Learning from substitutions in a minibinder for an NAD(P)H-dependent oxidoreductase

The target is an NAD(P)H-dependent oxidoreductase from Pseudomonadota, and the sequence shown may be one domain of it.

Target sequence: MEILAISGSARLASTNTALLRSVATHSPPDIHVSLFDGLAGLPVFSPDLEVEPLPQAVADFVARIRDCDGIILSCPEYVRAIPGGLKNAIDWLVSRDEIVQKPIALMHASHRGDDMLMQLRLVLTTVSTRFADQIFLRFELMKKSPDEIAFLLSRSEHKAAIESYLHRFEEFCRDERMAARQKSTQSPFFS

Starting binder, 65 residues: SLLGLSDEDALRIVRLYLERYQNLPLPFSVEFIDRDGNRVIIRAEPGRIEIVVETPDGTVYIYRR

The structures and the changes in binding described here are a computational model's predictions, not observations.

The starting binder serves as the first reference, the design that each candidate is built from and compared with. What happens if two of its charged residues become nonpolar, with D34I in strand 1 and R39F in strand 2? The candidate is less likely to bind, by the model, so the reference stays as it is. Neither design is given a binding pose the model trusts, so no contact can account for the loss. Both substitutions swap a charge for a greasy side chain, which may suit these positions poorly, but the pair cannot be separated.

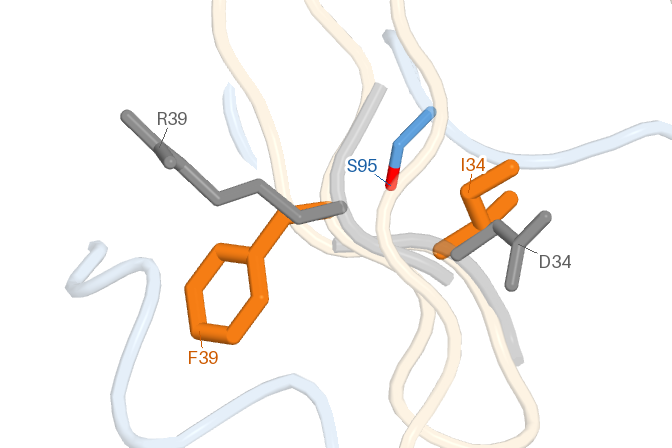
D34I and R39F, with the old binder laid onto the new pose: old side chains gray, new ones orange, and the target's residues blue, here S95. The close-ups each come from a single predicted structure, whose polar contacts are dashed; the discussion ignores those that don't recur across predictions.

Suppose the swap at position 34 is gentler. D34N, in strand 1, keeps nearly the same shape but drops the negative charge, and R35Q, in the loop just after it, drops a positive one. Does the reference gain from that? Its binding is predicted to diminish, and both original residues are kept. The model still has no dependable pose before or after, so the contacts are silent. Losing two charges at once is a possible cause, though only an inference.

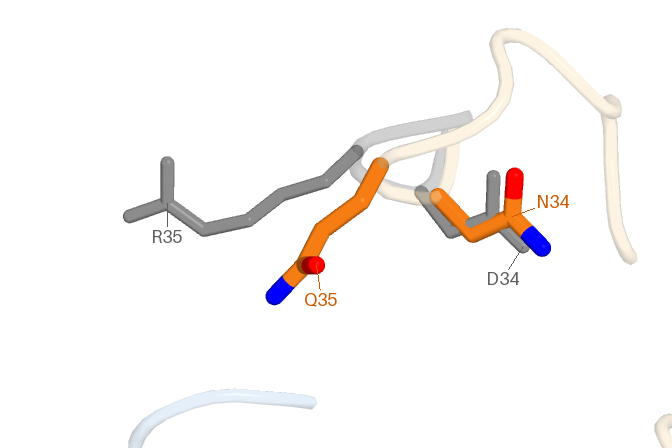
D34N and R35Q, with the old binder laid onto the new pose; no target residue is close enough to be drawn.

How much does a single hydroxyl matter? Y21F removes one from a tyrosine in helix 1 while keeping the ring, and R39Q, in strand 2, trades a positive charge for a neutral polar group. The modeled interface deteriorates, and the reference is unchanged. With no reliable placement for either design, it is impossible to say which of the two substitutions matters more. Both take away some polar character, which may be part of the answer.

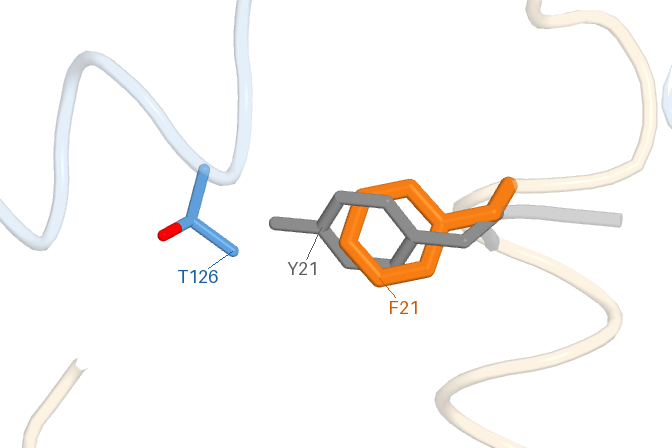
Y21F, with the old binder laid onto the new pose and the target's T126 drawn.

Next come S1M, which puts a longer, nonpolar side chain at the very start of the chain, and F28V, which replaces an aromatic ring in strand 1 with a small branched side chain. Would you expect the pair to help? By the model this candidate is less likely to bind than the reference, which again stands. Its contacts cannot be read with confidence. The loss of the ring at position 28 is one suspect, but S1M came along with it.

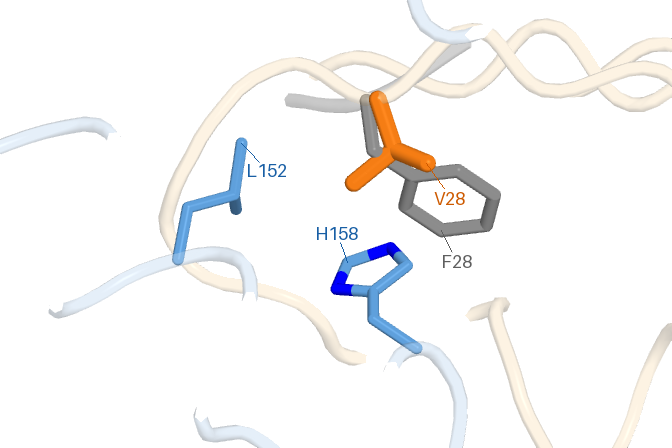
F28V, with the target's L152 and H158 drawn.

Strand 1 also holds S29 and F32. What if S29N adds a larger polar group while F32L replaces a ring with a smaller nonpolar side chain? Predicted binding drops, so S29 and F32 both remain in the reference. Once more there is no trusted pose to explain it. Leucine is as greasy as the position demands but lacks the flat aromatic surface, so the ring may matter here, with the caveat that S29N changed too.

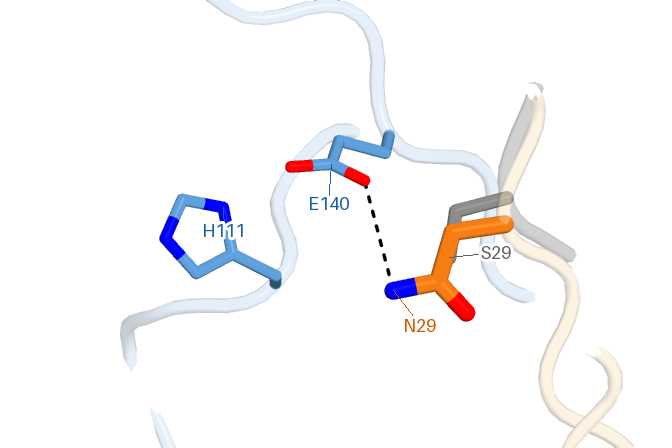
S29N, with the target's H111 and E140 drawn.

Now take position 32 in the other direction. F32W gives strand 1 a larger aromatic side chain, and L2I, in the loop near the start of the chain, merely reshapes a nonpolar one. What does the model make of it? This candidate is predicted to bind better, and it becomes the new reference, carrying I2 and W32 forward. The model now offers an interface to read: W32 lies against the target's L137, while I2 has no lasting contact with the target. The broad ring of tryptophan probably helps cover that leucine, although the pairing leaves a share for L2I possible.

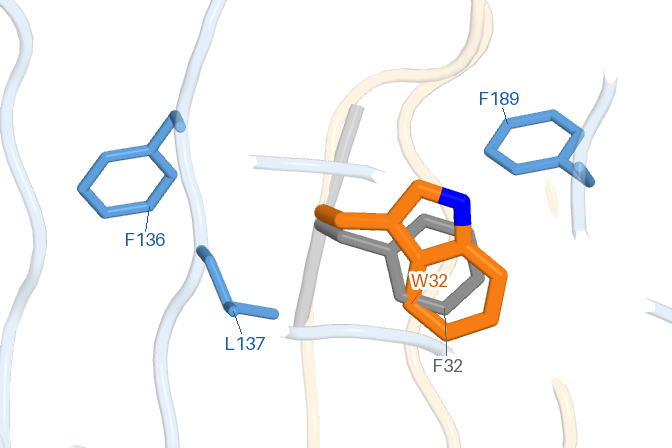
F32W, with the target's F136, L137 and F189 drawn.

With W32 in place, what follows if F28V returns to strand 1, joined by I41T, which makes a nonpolar residue in strand 2 polar? Binding is predicted to diminish by a large margin, and the reference holds. In it, F28 rests against the target's H158, whereas I41 has no stable contact with the target. The candidate loses its trusted pose altogether. Valine offers less surface to H158 than phenylalanine, a likely contributor, but I41T may add its own damage.

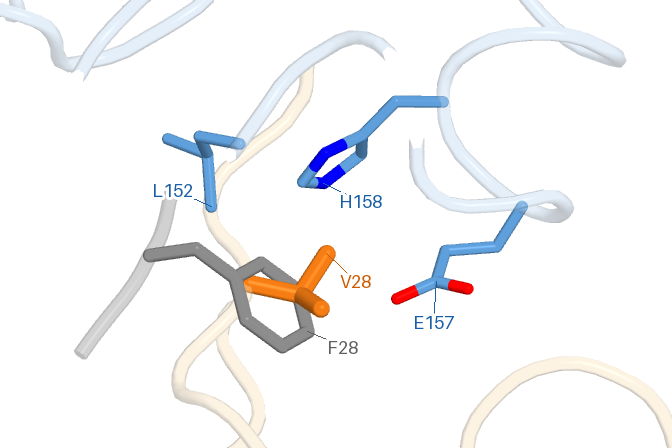
F28V, with the target's L152, E157 and H158 drawn.

Consider a charge reversal. In the reference, R39 in strand 2 is positive; R39D makes it negative. Alongside it, L24H puts a polar ring in place of leucine in the loop after helix 1. Is the exchange worthwhile? The candidate is far less likely to bind, by the model, and is set aside. L24 had been packed against the target's E157 and H158, and R39 had sat near R138, which carries the same charge. Placing a negative residue near R138 sounds attractive, yet no reliable pose remains to show any benefit. Losing leucine's nonpolar packing is a plausible reason, not a proven one.

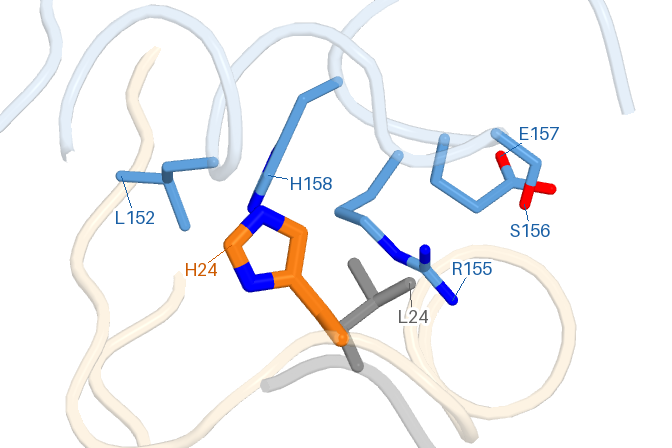
L24H, with the variant laid onto the earlier design's pose and the target's L152, R155, S156, E157 and H158 drawn.

Can one small substitution in helix 1 make a difference? A10S adds only a hydroxyl. The modeled interface deteriorates, so A10 stays. This residue had no persistent contact with the target, which means that the lost interaction, if there is one, is not visible in the contacts. Serine generally favors a helix less than alanine does, so the cost may fall on the binder's own fold.

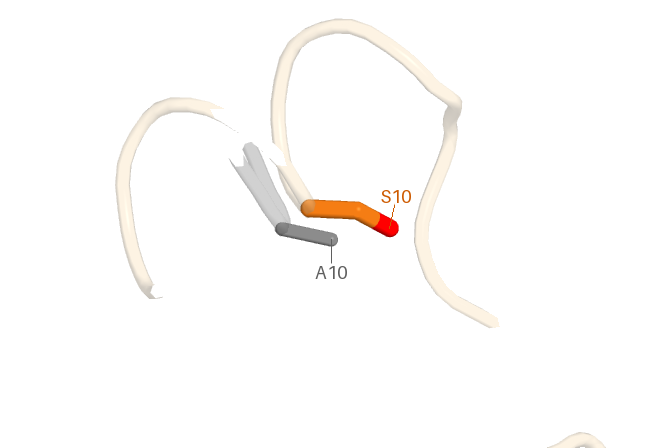
A10S, with no target residue close enough to be drawn.

What does F28V do when nothing else changes? Tested alone against the current reference, it is predicted to weaken binding, and F28 is kept. The phenylalanine's contact with the target's H158 is no longer modeled with confidence once valine takes its place. Here the loss belongs to this substitution, and the smaller, non-aromatic side chain is the likely reason. The fall is milder than when I41T came with it, which hints that I41T did harm as well.

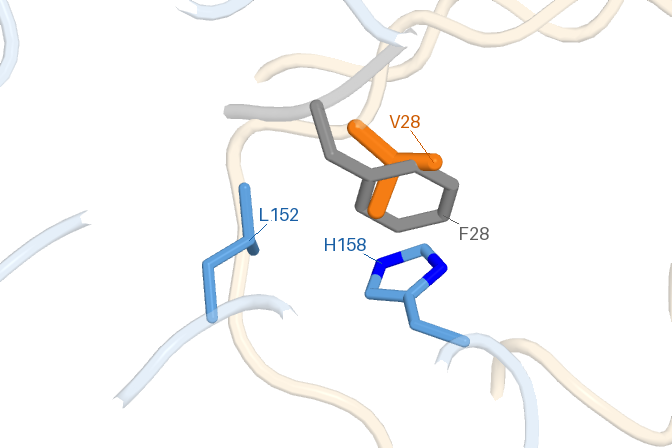
F28V, with the variant laid onto the earlier design's pose and the target's L152 and H158 drawn.

Perhaps position 28 only needs bulk. F28M supplies a long, flexible nonpolar side chain, while R39Y brings a neutral aromatic ring to strand 2. Does that rescue the contact? The model predicts a large loss, and the reference is untouched. F28's packing on the target's H158 gives way to a pose too uncertain to read, and so does R39's position near the like-charged R138. Methionine has length but no ring, so an aromatic side chain may be what position 28 needs. How much R39Y adds to the loss is unknown.

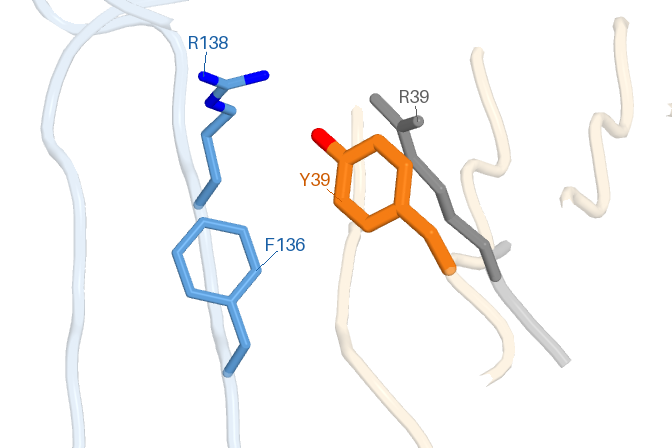
R39Y, with the variant laid onto the earlier design's pose and the target's F136 and R138 drawn.

Now keep the positive charge at position 39 with R39K, and give the loop a polar, uncharged side chain with L24Q. Is this milder pair tolerated? Predicted binding falls steeply, and neither substitution is carried forward. L24's packing on the target's E157 and H158 is not recovered in any pose the model trusts. Because lysine keeps the charge, the trade of greasy leucine for polar glutamine looks the likelier culprit, though R39K is not cleared.

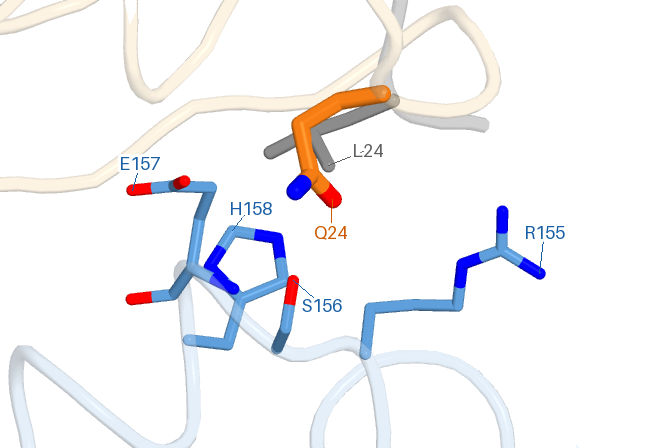
L24Q, with the target's R155, S156, E157 and H158 drawn.

What about L24 on its own? L24Y offers a large aromatic ring, tipped with a hydroxyl, in the same loop. By itself this substitution makes the candidate far less likely to bind, by the model, and L24 remains in the reference. The leucine's contacts with the target's E157 and H158 again give way to an unreliable pose. Since a bigger ring fails as histidine and glutamine did, the loop probably wants a side chain both compact and fully nonpolar.

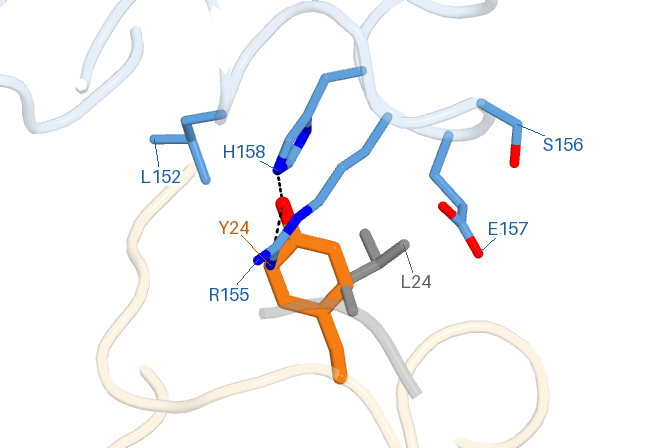
L24Y, with the target's L152, R155, S156, E157 and H158 drawn.

Just before that leucine, at the end of helix 1, sits N23. N23E swaps a neutral polar side chain for a negative one. How does the reference respond? The substitution is predicted to boost binding strongly, and E23 joins I2 and W32 in the new reference. Its own contact does not explain this: N23 had no steady partner, and E23 lies near the target's E157, which is also negative. The pose shifts, however. The binder's Y17 now packs on E157, and its side chain hydrogen-bonds to that residue's backbone and to H158, while Y21 gives up its packing on both. The gain may come from this rearrangement.

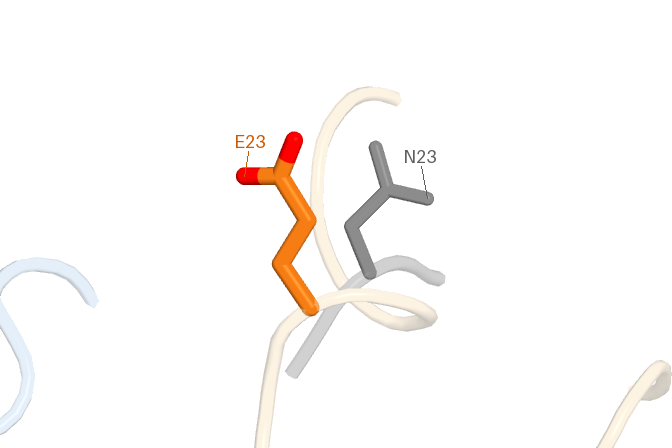
N23E, with no target residue close enough to be drawn.

R12, also in helix 1, is long and positively charged. Does the design need it, or will the short, neutral side chain of R12A serve? Binding is predicted to drop sharply, so R12 is retained. In the reference, this arginine only grazes the target's A160, and the candidate has no trusted pose. So slight a contact does not account for so large a loss, and the cause stays open.

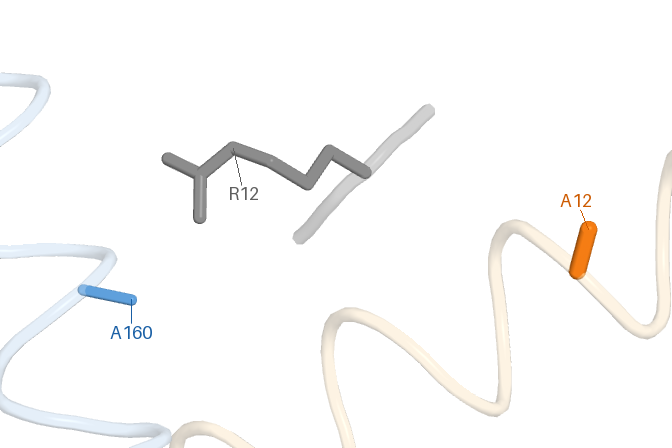
R12A, with the variant laid onto the earlier design's pose and the target's A160 drawn.

Finally, would strand 1 accept a ring at position 33? I33F tries one, while P27G replaces a rigid loop residue with the most flexible one. The modeled interface is about as good as before, so the reference is kept. F33 still packs on the target's Q134 and F136 and still hydrogen-bonds to R168 through its own backbone, but the backbone pairing with F136 is gone. At position 27, a faint touch on K144 becomes a faint touch on E140. Elsewhere, E23 forms a salt bridge with R155 instead of crowding E157, R20 gains a backbone hydrogen bond to R155, and I13 packs on A161. Against that, Y17 loses its bond to the backbone of E157, and L24 its packing there. These gains and losses may roughly cancel.

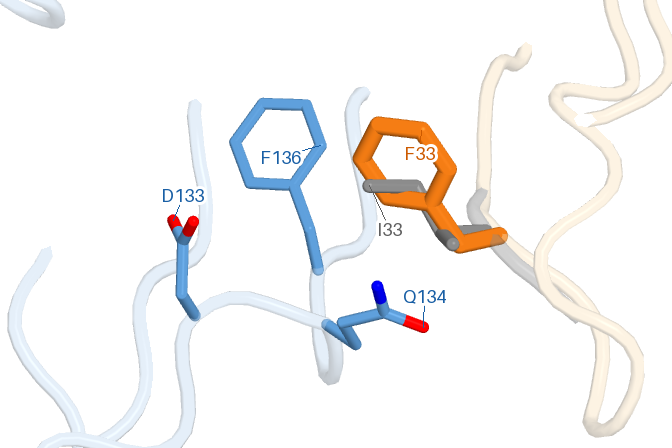
I33F, with the target's D133, Q134 and F136 drawn.

The best design is therefore the reference with L2I, F32W and N23E, and it is predicted to bind far better than the starting binder.

Final binder: SILGLSDEDALRIVRLYLERYQELPLPFSVEWIDRDGNRVIIRAEPGRIEIVVETPDGTVYIYRR

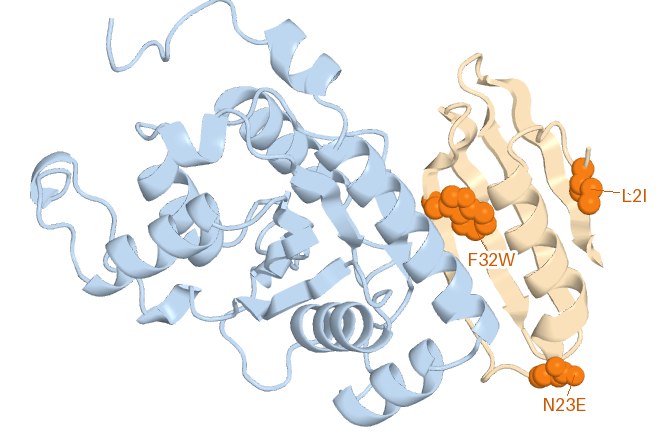
The whole final complex, with the target pale blue, the binder pale orange, and the side chains that differ from the start as orange spheres.

What does this target want from a binder? In the final model, which is a confident one, strand 1 runs its backbone along the target: S29 pairs with E140, E31 with R138, and I33 with F136. Between them, V30 packs on F139 and W32 on L137. The predictions favor nonpolar side chains at 30, 32 and 33, with a large aromatic at 32, though that substitution was only tried in company. Position 33 seems to accept isoleucine or phenylalanine.

The other main patch surrounds the target's E157 and H158. There the predictions favor a compact nonpolar leucine at 24, since histidine, glutamine and tyrosine all do much worse, and phenylalanine at 28, where valine alone is a loss and methionine fails in a pair. Y17 adds packing and hydrogen bonds, and glutamate at 23 is strongly favored over asparagine, for reasons its own contacts leave unclear.

Charge matters around these patches too. The model pairs the binder's R20 with E157, E31 with R138 and R35 with E171, while D9 hydrogen-bonds to S164. These roles are read from the final model; of the four, only R35 was changed, and only alongside D34.

As for what to avoid, the predictions speak against polar or bulky replacements at 24, smaller or non-aromatic ones at 28, and disturbing A10 or R12 in helix 1, even though those two barely meet the target. R39 calls for more caution: it sits near the like-charged R138, yet every candidate that replaced it did worse, always with a second substitution, so its own value remains unsettled.